Interviewer: The target is the exodeoxyribonuclease V alpha subunit from Pseudomonadota: MKTSSNLPHNTDHPQEKLQGSVERVTFHSESSGFCVLRVKVKGQRELITVIGSAASATAGEYIDCLGFWVNDRQHGQQFKTVSIKIVPPTTAKAV

The starting nanobody, numbered sequentially along its chain, is: QVQLQESGGGLVQAGGSLRLSCAASGNISSFLVVGWYRQAPGKEREFVAAILSLGITNYADSVKGRFTISRDNAKNTVYLQMNSLKPEDTAVYYCASIDKDYWGQGTQVTVSS

Co-folded model of the target and the binder:
């Protein structure tokens, strides 16, 4: 009998990526980095609530997140992050 | 308009416990983030604890391990259980809907040494 496929410690949850611009910072704790962000994501009609940890959080920044979608009956889909990176604006031009 | 009302403050000896309540006049689950803040005389209002609609919690370092925030949606109430109280916890404690910017009137907590 195989036992090597038990519940993985790194989770069966597929980690997903979310990228977008921070529309507003609902909450940010400087001491812990805990933050709740409202993020404009391409292809999403409504702002997405992003929950995570970041040393700084500023409206207007572009962020690249790794994490999981979570459903809230009252507030719809939210994104709980494993990581948040502030991504500088970069445009790659193809010729 | 939703109103928030704190209760449960009072005078307590150091090492003691208090449980603060924050009752909402409307549906408290409609708030994305509900939190507790405190303000001691001569100091800026500071964050204490928050609870998100998903049940995720966060605490200021100064209260972590001693305070517990919780929510009872059926009672439309958020609680702050404060254990192992210290004189430096003396302040007016405010309940707030952080995402809607609604604030209660505050409840005084005084911790005697």
């Amino acid at each position: 009998m195989k036992t090597s496929s038990n519940l993985p410690h790194n989770t069966d949850h597929p980690q997903e990526k979310l990228q977008g611009s921070v529309e507003r910072v609902t909450f940010h704790s400087e001491s812990s980095g805990f933050c709740v962000l409202r993020v404009k994501v391409k292809g999403q009609r409504e702002l997405i609530t992003v929950i995570g940890s970041a040393a700084s959080a500023t409206a207007g920044e572009y962020i690249d997140c790794l994490g999981f979608w979570v459903n809230d009956r009252q507030h719809g889909q939210q994104f709980k992050t494993v990581s948040i990176k502030i991504v500088p604006p970069t445009t790659a031009k193809a010729v | 308009q939703v109103q928030l009302q704190e209760s449960g403050g009072g005078l307590v000896q150091a090492g003691g416990s208090l449980r603060l309540s924050c009752a909402a006049s409307g549906n408290i689950s409609s708030f994305l983030v509900v939190g507790w803040y405190r303000q001691a005389p001569g100091k800026e209002r500071e964050f204490v604890a928050a609870i998100l609609s998903l049940g995720i919690t966060n605490y200021a370092d100064s209260v972590k391990g001693r305070f517990t925030i919780s929510r009872d949606n059926a009672k439309n109430t958020v609680y702050l259980q404060m254990n192992s109280l210290k004189p430096e916890d003396t302040a007016v404690y405010y309940c707030a809907s952080i995402d809607k910017d609604y604030w209660g009137q505050g409840t005084q907590v005084t911790v005697s040494s």

Designer: All structures and outcomes here are computed predictions, with nothing measured in a lab.

Interviewer: The first candidate is L54I+T57W. Binder L54 rests against target V70, D72 and Q78, while T57 has no stable contact. What happens?

Designer: It ranks higher and becomes the reference. I54 keeps those partners, while W57 lies along target S4, S5 and N6, pairing backbones with N6. Binder G55, I56 and N58 also engage this N-terminal segment. That added surface probably helps, though neither substitution is tested alone.

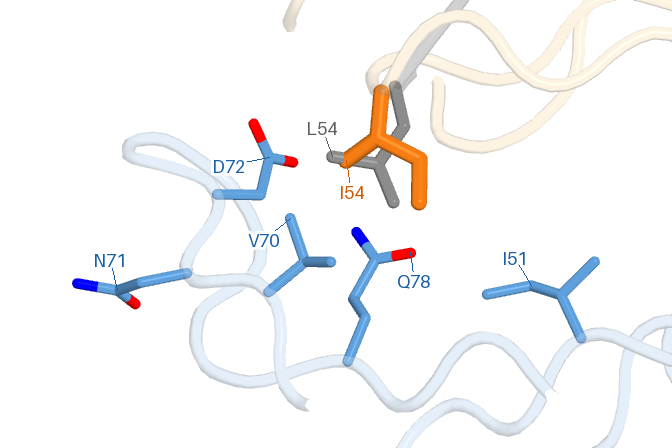
L54I, with the old side chain gray, the new one orange, and target residues including V70, D72 and Q78 blue. Here and below, any dashes link polar atoms that lie close in one sampled model; the text follows the consensus of the predictions, so the two can differ.

Interviewer: What about V33P, where the valine touches target V36?

Designer: Predicted affinity falls sharply, and no reliable binding pose emerges. Proline lacks a backbone NH and may distort the strand at the end of CDR1.

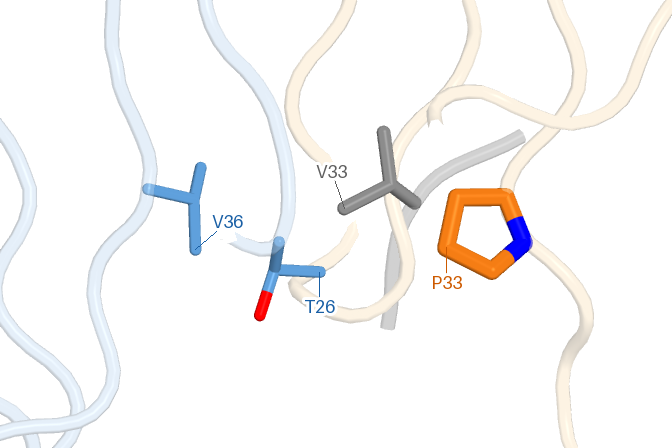
V33P beside target T26 and V36.

Interviewer: And F31L+N58D? F31 grazes target H75. N58 touches target F34 and hydrogen-bonds to S32 and the S4 backbone.

Designer: It ranks far lower. L31 still grazes H75, and D58 keeps S32 and F34, but the S4 bond disappears, along with neighboring contacts to that segment. Aspartate's side chain cannot donate a hydrogen bond, which may be the problem.

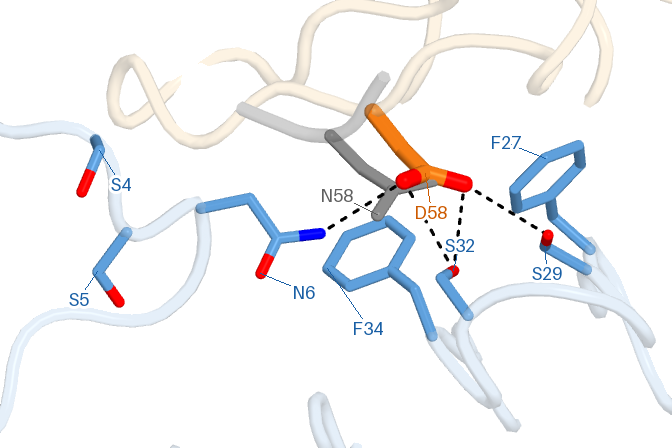
N58D near target S4, S32 and F34.

Interviewer: How about I54V+I56N? I54 meets target V70, D72 and Q78, and I56 meets target N6, L7 and F34.

Designer: This pair underperforms badly in silico, with no trustworthy pose. Shrinking one hydrophobic side chain and making another polar plausibly undermines CDR2 packing.

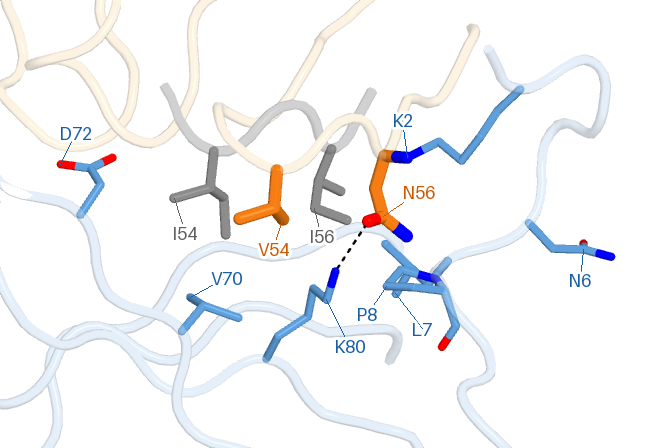
I54V+I56N with target N6, L7, V70 and D72.

Interviewer: Next is N58H+D101G. N58 bridges target S4, S32 and F34, while D101 in CDR3 has no lasting contact.

Designer: Predicted affinity rises, and both substitutions join the reference. H58 keeps both hydrogen bonds and the F34 contact, and adds packing against target S4 and S5. The ring seems to offer more surface while remaining polar. G101 makes no steady contact, but could contribute indirectly.

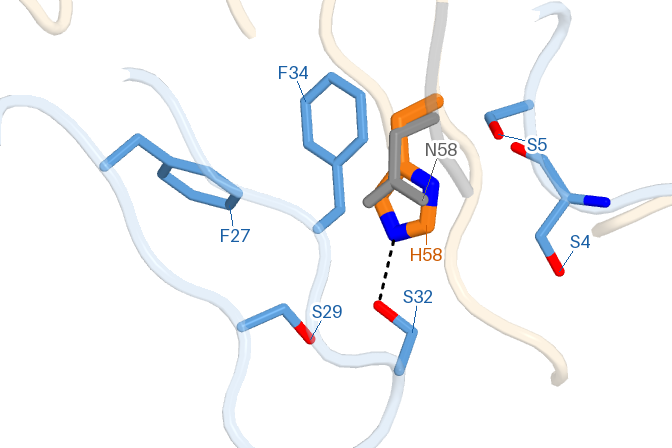
N58H among target S4, S5, S32 and F34.

Interviewer: What does I54N do, given that isoleucine sits against target V70, D72 and Q78?

Designer: It ranks lower. N54 touches and hydrogen-bonds to Q78 but leaves V70 and D72. The new bond apparently cannot repay the lost packing.

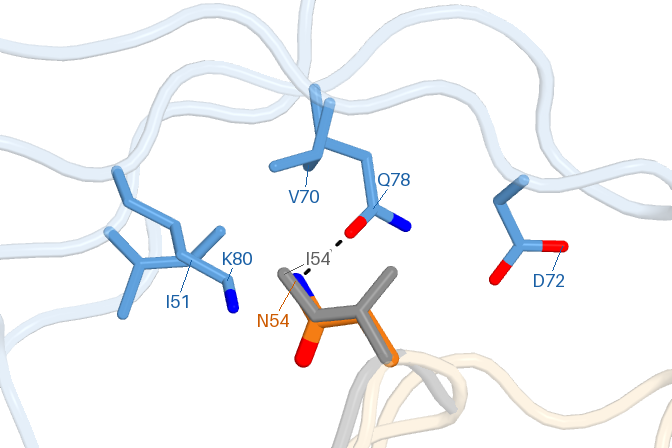
I54N facing target V70, D72 and Q78.

Interviewer: And I54T+H58W? I54 covers that same patch, and H58 contacts target S4, S5, S32 and F34.

Designer: Predicted affinity falls steeply. T54 keeps its partners and bonds to Q78, but the pose shifts. W58 now lies against target F34, G52 and S53, and binder W57 loses S4, S5 and its backbone pairing with N6. Tryptophan may be too bulky for histidine's niche, though threonine could share the blame.

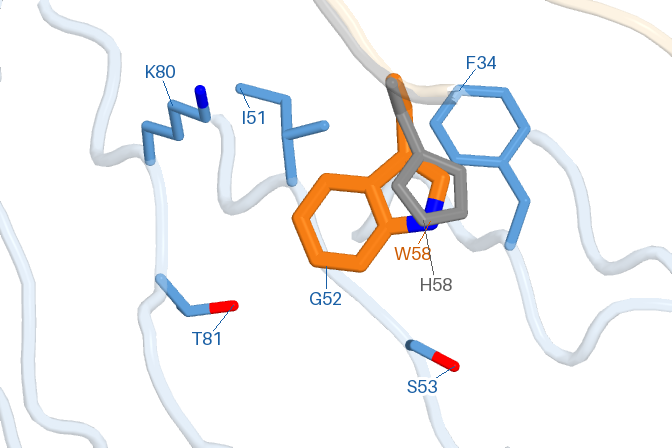
H58W near target F34, G52 and S53, with the old binder laid onto the new pose.

Interviewer: What about H58Q alone, at that junction of target S4, S5, S32 and F34?

Designer: It ranks far below the reference. Q58 holds S32 and F34 but loses S4 and S5, and binder W57 no longer pairs backbones with target N6. Hydrogen-bonding ability seems insufficient without a suitable shape.

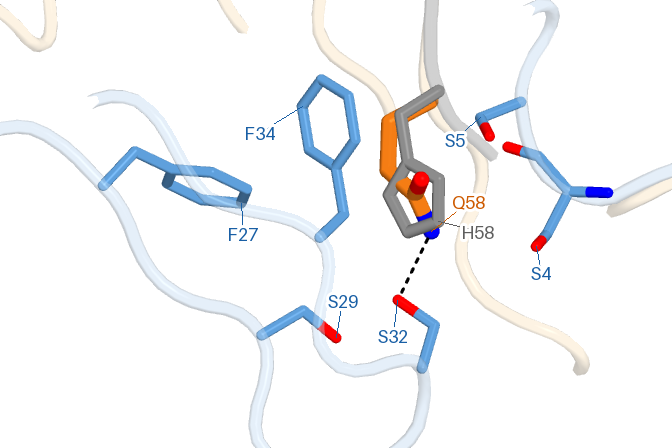
H58Q beside target S4, S5, S32 and F34.

Interviewer: Then comes F31Q+W57S. F31 brushes target H75, and W57 runs along target S4 to N6.

Designer: In silico, it underperforms by a wide margin. Q31 still brushes H75, but S57 has no stable contact. Binder G55 and H58 lose their bonds to the N-terminal segment, and I54 loses target Q78. The large indole may have been steadying the whole arrangement.

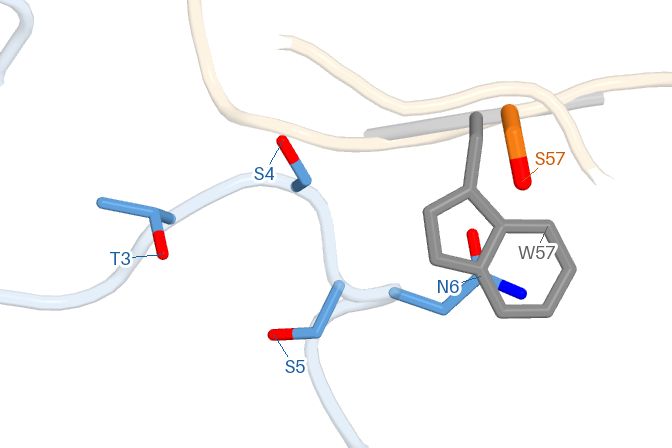
W57S alongside target T3 to N6.

Interviewer: And F31I+W57T, replacing the same residues by target H75 and S4 to N6?

Designer: Predicted affinity falls. I31 remains marginal, T57 disengages, and the same neighboring contacts vanish. Threonine favors extended backbones, but probably offers too little surface here.

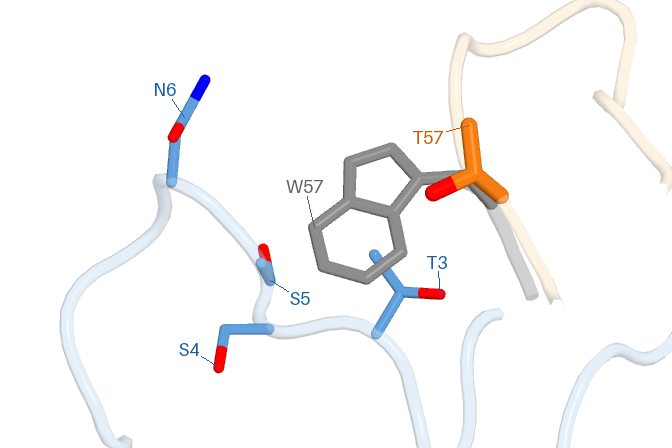
W57T alongside target T3 to N6.

Interviewer: How does N27S+W57N fare? Binder N27 just reaches target Q74, while W57 covers target S4 to N6.

Designer: It ranks lower. Neither new residue holds a contact, and binder I54, G55 and H58 suffer the same losses. That recurring pattern points to the missing tryptophan, although each candidate carries another substitution.

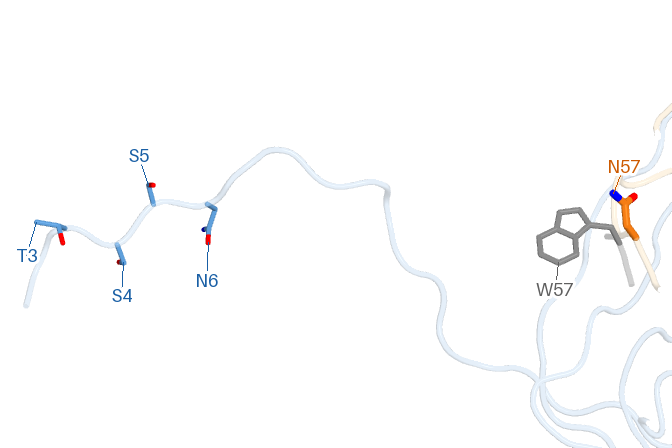
W57N alongside target T3 to N6.

Interviewer: What about L52V? The leucine nestles against target F34, V36 and I51.

Designer: It outperforms the reference in silico and replaces it. V52 keeps only I51, while binder I98 gains target T26. The contacts don't readily explain the improvement; perhaps a smaller side chain lets its neighbors settle.

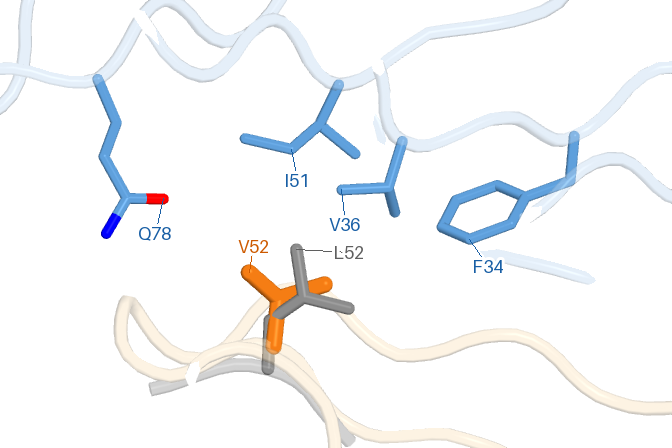
L52V near target F34, V36 and I51.

Interviewer: And F31L+I54T? F31 skims target H75, and I54 leans on target V70, D72 and Q78.

Designer: There is a large fall in predicted affinity. L31 still skims H75, while T54 loses D72. Binder I56 gains target K80, but binder I98 loses target T26. A polar group may suit position 54 poorly, though L31 could also matter.

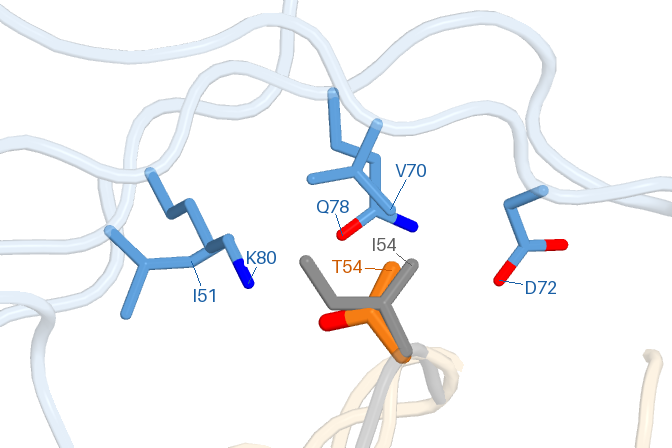
I54T facing target V70, D72 and Q78.

Interviewer: What happens with Y59H, where the tyrosine pairs backbones with target S4?

Designer: The ranking is essentially unchanged, so the reference keeps tyrosine. H59 preserves the bond, as expected for a main-chain interaction. Elsewhere, contact with target K80 appears and contact with T26 goes.

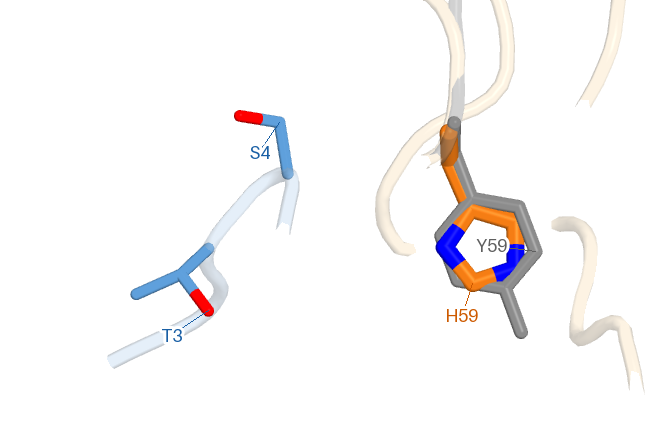
Y59H beside target T3 and S4.

Interviewer: Next is W57H+I98N. W57 lines target S4 to N6, and I98 touches target T26 and F27.

Designer: It ranks much lower. H57 has no steady contact, binder G55 and I56 release the N-terminal segment, and N98 scarcely reaches its partners. New contacts elsewhere with target T26, F34 and V36 apparently cannot offset weakening two patches at once.

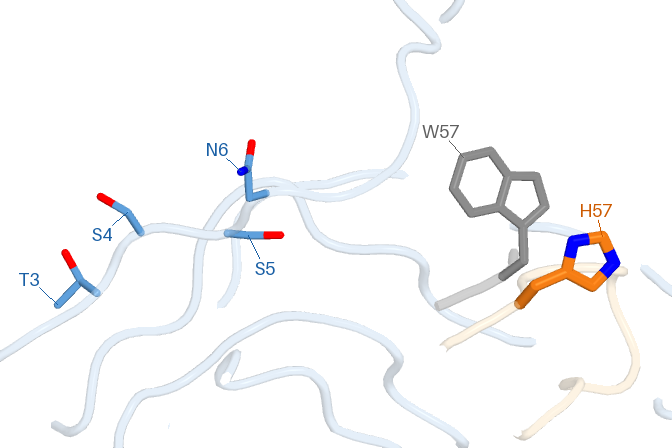
W57H alongside target T3 to N6.

Interviewer: And L32R+I54V? Binder L32 contacts target T49 and H75, and I54 contacts target V70, D72 and Q78.

Designer: This candidate underperforms in silico. Both residues keep those partners, but R32 sits near target R38, suggesting charge repulsion. Contacts with target Q74 and K80 appear, while binder S30 loses its bond to H75, and packing on target V36 and S5 is reduced. The smaller valine may also cost something.

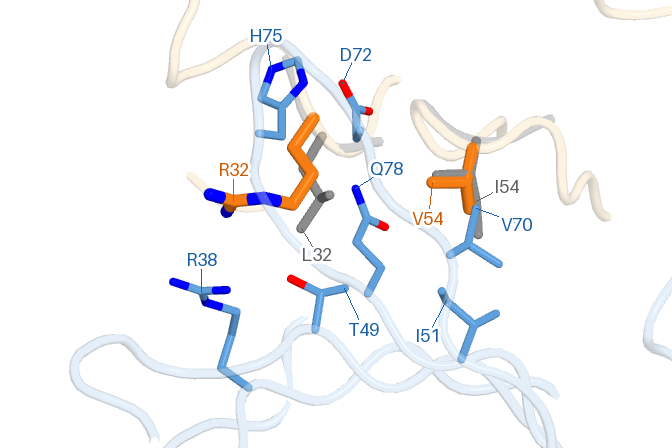
L32R+I54V with target R38, T49, V70 and H75.

Interviewer: Which design comes out best overall?

Designer: L52V+L54I+T57W+N58H+D101G, which ranks far higher than the start and has a confidently predicted interface: QVQLQESGGGLVQAGGSLRLSCAASGNISSFLVVGWYRQAPGKEREFVAAIVSIGIWHYADSVKGRFTISRDNAKNTVYLQMNSLKPEDTAVYYCASIDKGYWGQGTQVTVSS

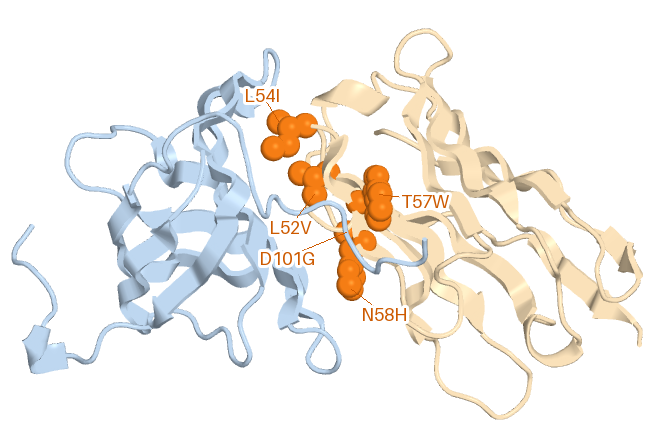
The final complex, with the target pale blue, the binder pale orange, and side chains that differ from the start as orange spheres.

Interviewer: So what does this target want from a binder?

Designer: The predictions favor a CDR2 that links the target's strands to its N-terminal segment. That means compact hydrophobic valine at 52, isoleucine at 54 and 56, broad tryptophan at 57 along target S4 to N6, and histidine at 58 to combine packing with hydrogen bonds. Position 59 contributes through its backbone and tolerates histidine. Around this core, binder L32, V33, F47 and I98 supply nonpolar contacts.

The predictions disfavor proline at 33, asparagine at 54 and glutamine at 58. Less certainly, because the substitutions come in pairs, they argue against threonine at 54, polar residues at 56 or 98, smaller residues at 57, aspartate or tryptophan at 58, and positive charge near target R38.